Editing a minibinder against phosphoglycerate mutase

The target is a phosphoglycerate mutase from Cytophagales, possibly one domain of the full protein. The site in question consists mainly of loops and neighboring helices, and the binder is a helical protein of 91 residues. All structures and binding effects here are computed predictions, plausible but unmeasured.

Target: MGRYLLLFVLIVTGYLNLDARQSGKEKISRELATVQAGTTTVYVVRHAEKDTRNSNDQDPELTDAGRKRALALKAYLEDVKVDAFFSTPYKRNQQTITPLAQGRPIQFYESHAYTLLRDKILAEYKGKTVVVVGHSNTVLPIIEAFGAKKPISEITDSDYDNIFKLTVSPKGKARVEAHKFGAPMAATSRL

Starting binder: MTVAELYEKDEEFRRKFNAAVEALKRQLKRRGISKEKASKLLEIILSLKIPYNEESREEFYEKAKEIGFKDPKKVLEIFEELAKNAFEEPK

A model of the two together, with the target as the first chain:
């Protein structure tokens, strides 16, 4: 990566993160919709354990541990009525949500298009419950795009056991709860 | 230097910038923005200076208003996210 390319990305990243926290347009749009909707619930989770054995594979599948974690996600949410499933196009993301979706449609979104994703969810799934599968470097930014405070400082490459329950009131107030699911990382990360 | 000059100079930047632009074109099409208006917007983006900073953003806002975008801050926000998507690998 060239010097100019790295500098451009860093600057753009900083501006996007700052703007995502404080969008007044999000608040106004939600206030106009409050007559019609209850609380919107968004579960945000990173894809499960990916196969790293081939460093040239840019779209790796889940490992066996990852497939077990996808089943754990299904179990964690088995009593929750989920109205929509969002994934990036990556195999690992789709495979994480597929057991839970049980043949229902999975909607694709662009990995870093957090404002576009938020706007779609709040426009089309107001008062509903959705599940979003993201990446270690996108899960917390997605939460911030809804206006919630980051619940933890980072998700590392080895962290696969976090699930975040994001709730947005009809007036647009966002809150987040951090939870764990499936096998603990300390017991399962031996690679 | 400008975005256009970096685009001509750096093959990796060009490839990733093209991906961001194609995604932006899809978003503009969904919103009913004409091909002519979209092309003028892209000319504005290519004219922006590097390093990209608040002066760059203000220049964009002024020029996008001139060609008829009612909410240039929203338009730039969309492009900045799509650029980040093209330049940063998801993990």
């Amino acid at each position: 990566m060239g010097r100019y390319l790295l500098l451009f990305v860093l600057i753009v990243t900083g501006y996007l993160n700052l703007d995502a926290r404080q969008s007044g347009k999000e608040k106004i749009s939600r206030e106009l919709a409050t007559v019609q909707a209850g609380t919107t619930t968004v579960y945000v989770v990173r894809h499960a354990e990916k196969d790293t054995r081939n460093s040239n594979d840019q779209d790796p599948e889940l490992t066996d541990a990852g497939r077990k974690r996808a089943l754990a996600l299904k179990a964690y949410l088995e009593d929750v009525k989920v109205d929509a499933f969002f994934s990036t196009p990556y195999k690992r993301n789709q495979q994480t949500i597929t057991p839970l979706a049980q043949g229902r449609p999975i909607q694709f979104y662009e990995s870093h298009a957090y404002t576009l994703l938020r706007d779609k969810i709040l426009a089309e799934y107001k008062g509903k419950t959705v599940v979003v599968v993201g990446h270690s470097n996108t899960v917390l930014p997605i939460i911030e795009a809804f206006g919630a405070k980051k619940p933890i400082s980072e998700i590392t490459d080895s962290d696969y056991d976090n699930i975040f329950k994001l709730t947005v009131s009809p007036k647009g107030k966002a809150r987040v709860e951090a939870h764990k699911f499936g096998a603990p990382m300390a017991a399962t990360s031996r690679l | 230097m400008t975005v256009a000059e970096l685009y001509e100079k750096d093959e990796e930047f060009r490839r990733k910038f093209n991906a961001a632009v194609e995604a932006l074109k899809r978003q503009l099409k969904r919103r009913g923005i004409s091909k002519e208006k979209a092309s003028k917007l892209l000319e504005i983006i290519l004219s922006l200076k590097i390093p990209y900073n608040e002066e760059s953003r203000e220049e964009f806002y002024e020029k996008a208003k001139e060609i008829g975008f009612k909410d240039p801050k929203k338009v730039l926000e969309i492009f900045e996210e799509l650029a980040k998507n093209a330049f940063e690998e998801p993990k």

Each mutant is built on the incumbent, the best design so far. Edits always name binder residues. The starting binder has no reliably modeled placement on the target.

The first mutant pairs K84L, in helix 5, with E88Q, in the tail after it. Neither original residue has an assignable contact. Seemingly, its predicted affinity is lower than the incumbent's. Its placement is also uncertain, so contacts offer no explanation.

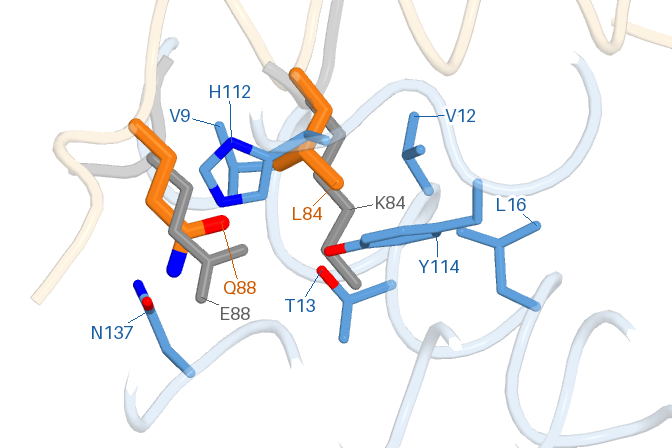
K84L and E88Q near target H112, Y114 and N137, with old side chains gray, new ones orange and target residues blue. In every panel, a dashed line is a polar contact in that particular model; the text follows the consensus of the predictions, so the two can differ.

R57E reverses a charge in helix 4, where the arginine has no known partner. For this mutant, the modeled association is disfavored relative to the incumbent. No dependable pose emerges to suggest why.

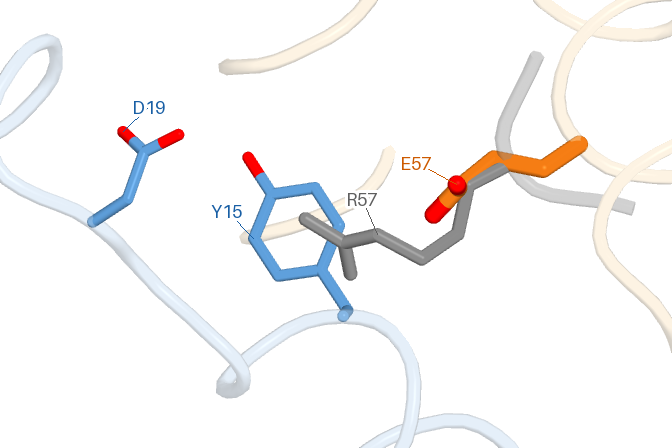
R57E with target Y15 and D19.

K84F and N85I put hydrophobic side chains at adjacent helix 5 positions, neither with defined contacts. What is modeled here appears to impair binding. The pose stays unresolved, and the edits cannot be judged separately.

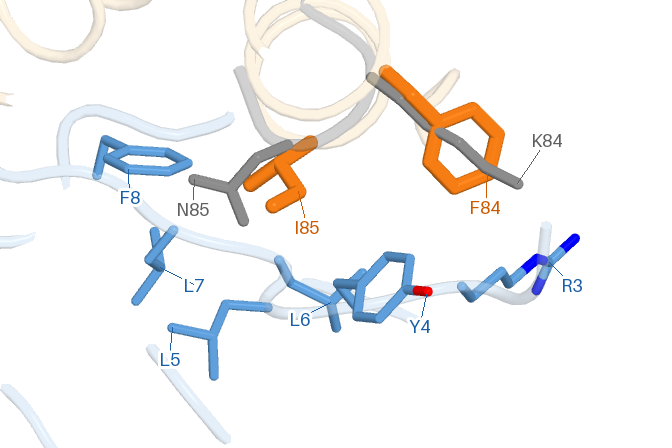
K84F and N85I with target R3 through F8, the old binder laid onto the new pose.

N85S shortens that same unplaced asparagine. Put simply, the edit is predicted to make the binder stick far more tightly. A definite pose appears, in which S85 rests against target E110 and hydrogen-bonds to the backbone of target H112 and A113. A small hydroxyl side chain probably fits close to this loop where asparagine cannot. This mutant becomes the incumbent.

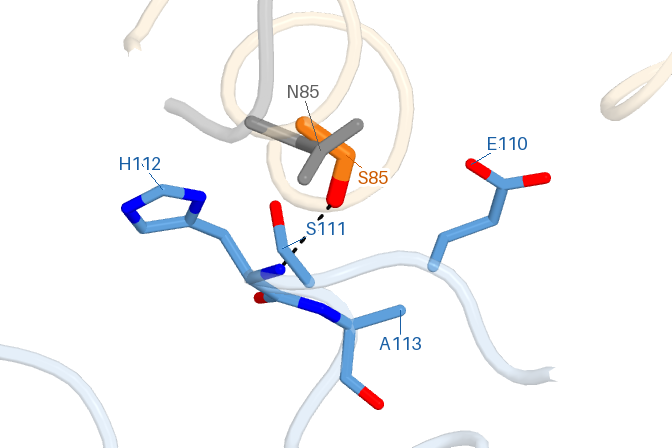
N85S with target E110, S111, H112 and A113.

Next come E81M and P90L. In helix 5, E81 lies against target A113, Y114 and T115, hydrogen-bonding to the backbone of Y114, T115 and L116 and to the T115 side chain. In the tail, P90 nestles among target Y90, S111, H112 and H135, its backbone bonded to target R92. In comparison to the incumbent, the mutant shows a large loss of predicted affinity. The pose is no longer reliable. Methionine cannot replace the carboxylate's bonds and leucine lacks proline's rigid ring, so either edit could be responsible.

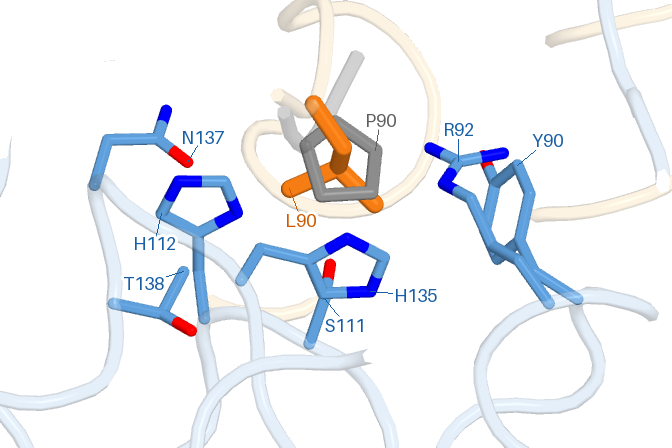
P90L with target Y90, R92, S111, H112 and H135.

E81L alters the same glutamate, together with K91S. The terminal K91 touches target N137 and bonds through its backbone to target R46, H47, K50 and N137. This mutant's computed affinity is lower than the incumbent's. In a shifted pose, L81 keeps only contact with A113, S91 loses the K50 bond and the packing against N137, and binder I78 leaves target L116. The missing hydrogen bonds at 81 are a likely cause, though not an isolated one.

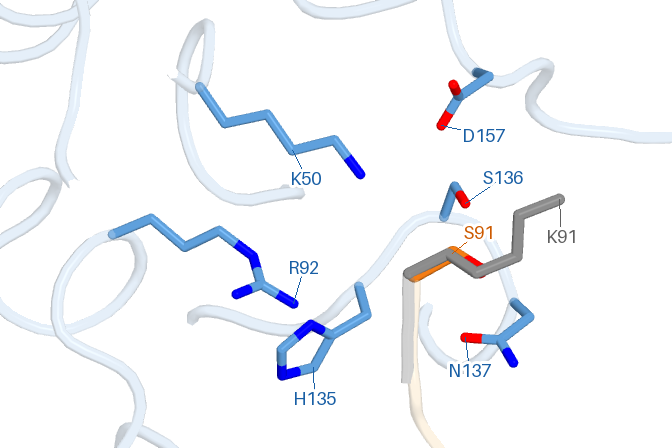
K91S with target K50, R92, H135 and N137.

L76V changes a helix 5 residue without lasting target contact, while K91Y replaces the lysine lying against target N137. For the binder carrying both, predicted association is favored over the incumbent. The pose moves, and V76 still has no partner. Y91 touches N137 and keeps the backbone bonds except that to K50. Removing a positive side chain near target R46 and K50 may help, but credit belongs to the pair, and both are carried forward.

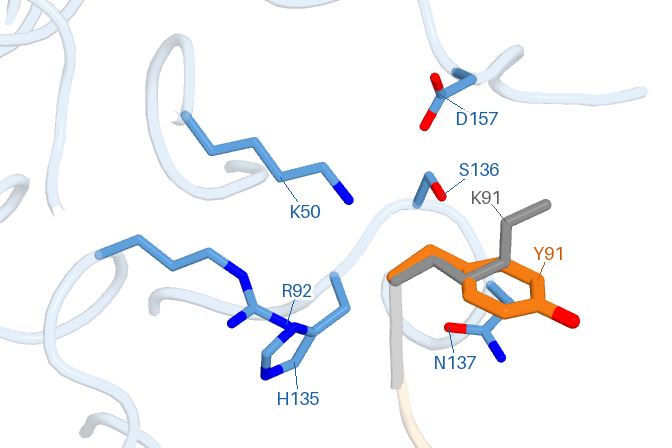
K91Y with target K50, R92, H135 and N137.

R30E, K74L and E77R arrive together. R30, in helix 2, has no stable contact. In helix 5, K74 forms a salt bridge with target D119 but sits near the like charge of target R118, and E77 touches and hydrogen-bonds to target T115. As modeled, the combination enhances binding. E30 and L74 make no lasting contacts, while R77 keeps the T115 interactions and takes over the D119 bridge, still near R118. Elsewhere, binder A23 gains contact with target E110, S85 with H112, and the E89 backbone with N137, while E81 loses its packing against Y114 and E89 its bond to target Y90. Arginine may usefully serve T115 and D119 at once, although no mutant tests it alone. All three edits join the incumbent.

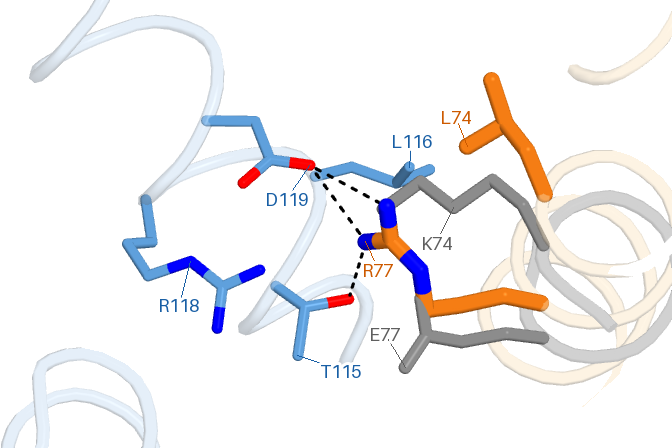
E77R and K74L with target T115, L116, R118 and D119.

E81Q neutralizes the glutamate that touches target A113 and T115 and bonds to the backbone from Y114 to L116. Put simply, the binder is expected to stick far less tightly. Q81 keeps its hydrogen bonds to Y114 and T115 but loses the L116 bond and the packing against T115. As the pose shifts, binder R77 loses its T115 bond and S85 its packing against H112, and new bonds from E88 and E89 evidently do not compensate. The target's backbone NH groups, at the start of a helix, probably prefer a charged acceptor to an amide of similar size.

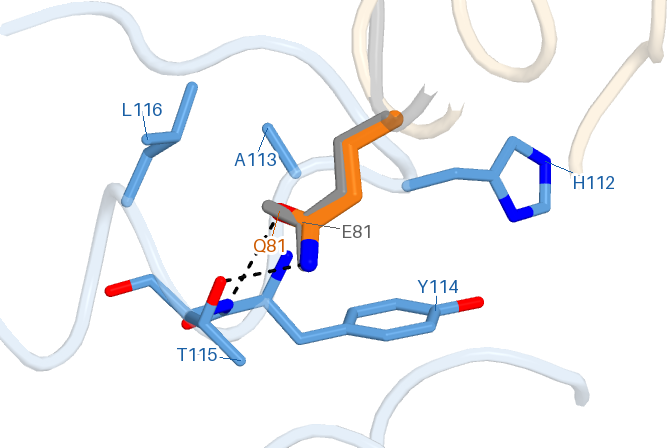
E81Q with target H112 through L116.

S85V is paired with E88K. S85 touches target E110 and H112 and bonds to the H112 and A113 backbone, while E88 leans on H112. In comparison to the incumbent, predicted affinity falls sharply. No trustworthy pose remains. Valine's lack of a hydroxyl is a plausible reason, but the charge reversal may contribute.

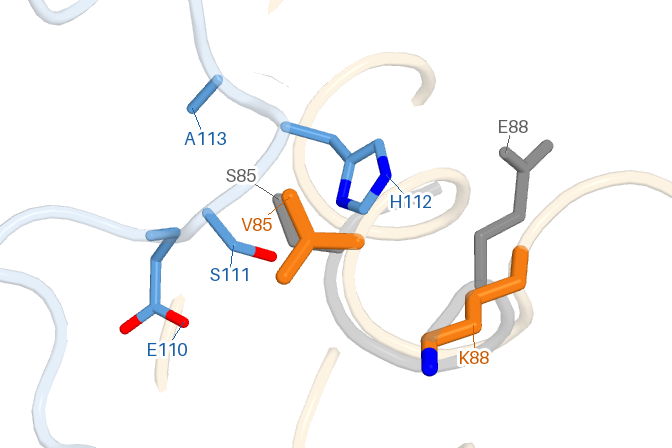
S85V and E88K with target E110 through A113, the mutant laid onto the earlier pose.

S85D changes that loop-binding serine, and Y91F removes the hydroxyl from the tyrosine beside target N137. Seemingly, predicted affinity is far below the incumbent's. F91 keeps the tyrosine's contacts, but D85 bonds to the backbone of target S111 and H112, losing A113. The pose shifts, with binder I78 leaving target L116, I50 reaching target F8 and K84 reaching target Y114. An acid beside target E110 is the likelier culprit, though Y91F is not cleared.

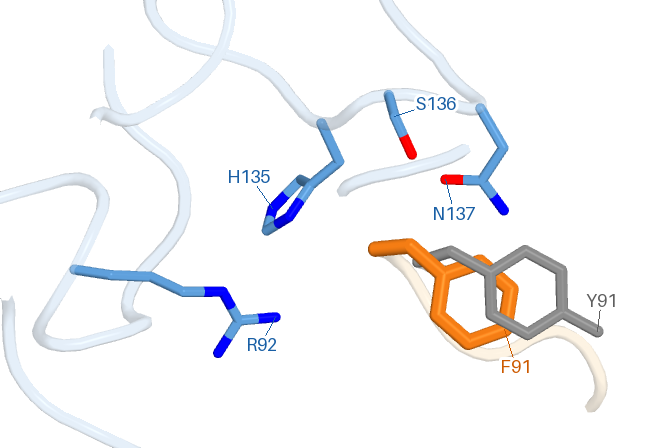
Y91F with target R92, H135, S136 and N137, the old binder laid onto the new pose.

S85T adds just a methyl group to the serine bonded to target H112 and A113. For this mutant, computed association is disfavored relative to the incumbent. T85 still touches E110 and bonds to the H112 backbone, but loses the A113 bond and the packing against H112. The pose adjusts, bringing binder E81 against Y114 and taking A23 off E110. The space apparently suits an unbranched hydroxyl.

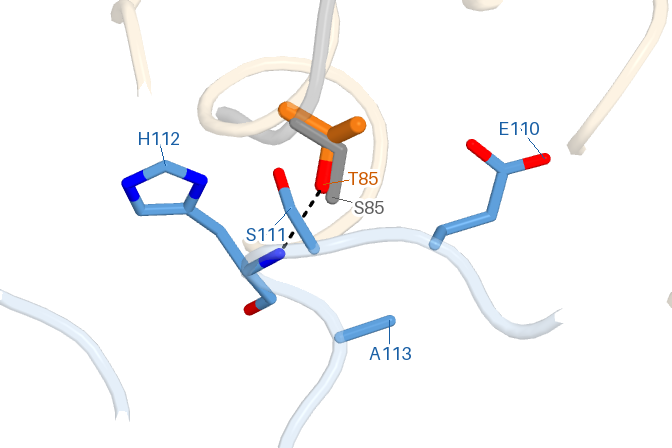
S85T with target E110 through A113.

R31K, S85F and E88V follow. R31, in helix 2, only grazes target L116, S85 holds the target loop at H112 and A113, and E88 touches H112. The modeled effect is to impair binding severely. Placement becomes uncertain. A phenyl ring at 85 probably crowds the loop and cannot make serine's bonds, but the other edits may share the blame.

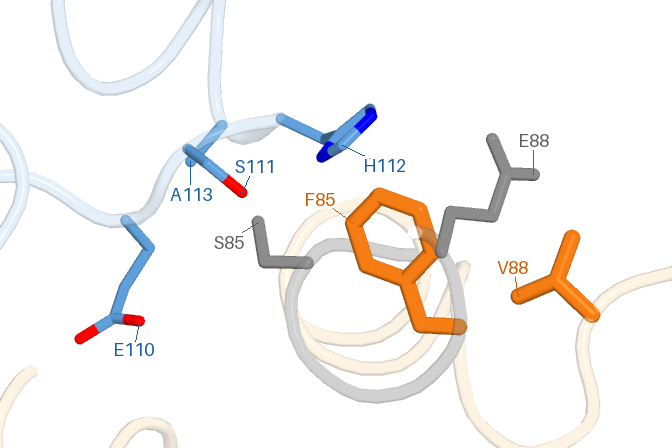
S85F and E88V with target E110 through A113, the mutant laid onto the earlier pose.

A4K in helix 1, I44V in helix 3 and I50V in a loop replace residues with no persistent target contact. Put simply, the binder is predicted to stick about as before. The pose shifts, but the new side chains also stay off the target, which probably explains the tie. The incumbent stays.

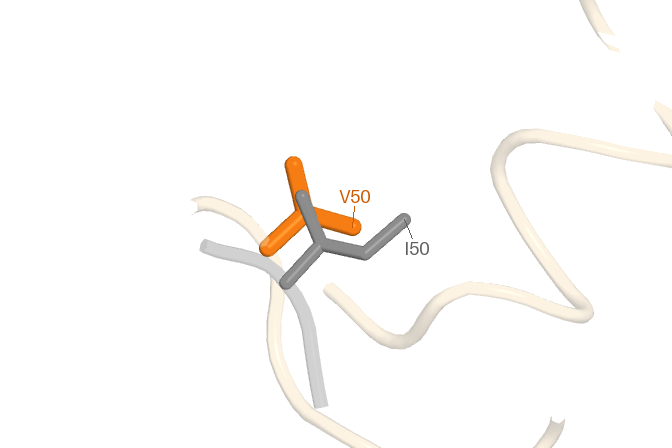
I50V, with no target residue close enough to draw.

L42I swaps isomers in helix 3, where the leucine makes no sustained target contact. In comparison to the incumbent, predicted affinity is essentially unchanged. I42 finds no partner either, consistent with a conservative change outside the interface, and is not kept.

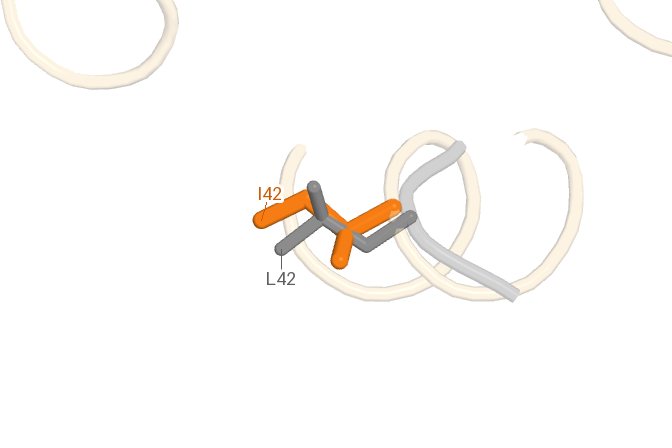
L42I, with no target residue near enough to show.

Q27S, E81P and K84V are made together. Q27, in helix 2, touches target L116, E81 grips the backbone from Y114 to L116, and K84 lies against target H112. This mutant's expected affinity is far lower than the incumbent's. Its pose cannot be trusted. Proline removes the carboxylate and may distort helix 5, although the other edits could also matter.

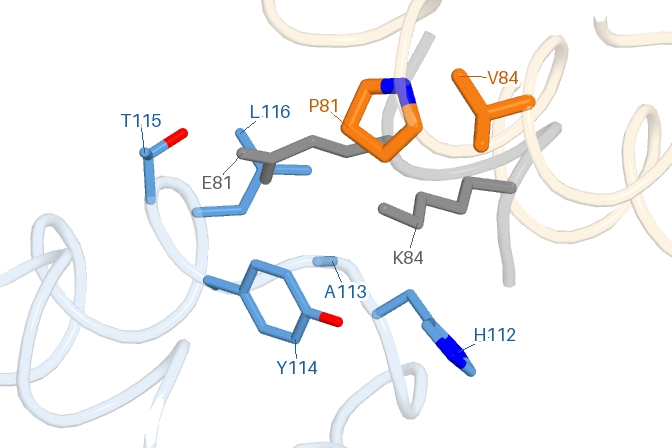
E81P and K84V with target H112 through L116, the mutant laid onto the earlier pose.

The best design carries R30E, K74L, L76V, E77R, N85S and K91Y. It is predicted to bind far better than the start, with a well-defined interface.

Final binder: MTVAELYEKDEEFRRKFNAAVEALKRQLKERGISKEKASKLLEIILSLKIPYNEESREEFYEKAKEIGFKDPKLVVRIFEELAKSAFEEPY

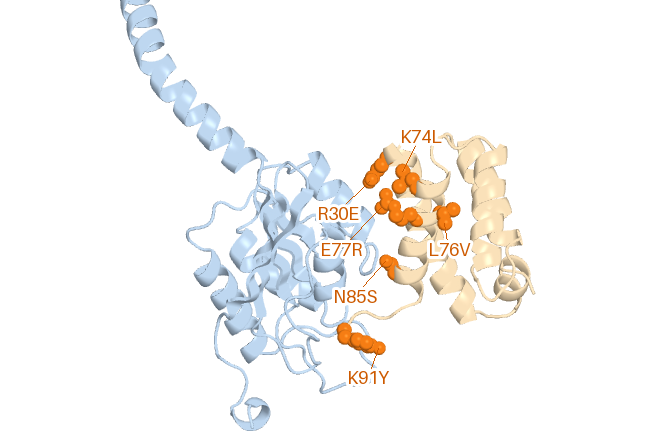
The final complex, with target pale blue, binder pale orange and side chains differing from the start as orange spheres.

The predictions favor a binder whose helix 5 presents precisely sized polar groups to the target backbone from H112 to L116. The clearest preferences, each supported by a single edit, are serine at binder position 85 and glutamate at 81. Supporting roles, less directly tested, go to R77 at target T115 and D119, and to a tail with compact P90 and backbone bonds from positions 89 to 91, ending in tyrosine beside target N137. Binder Q27, I78 and L82 cover target L116, R26 pairs with target E110, and K84 and E88 flank target H112. The predictions argue against a neutral residue at 81 and anything larger than serine at 85, while the edits tried at noncontacting positions 4, 42, 44 and 50 offer no modeled gain.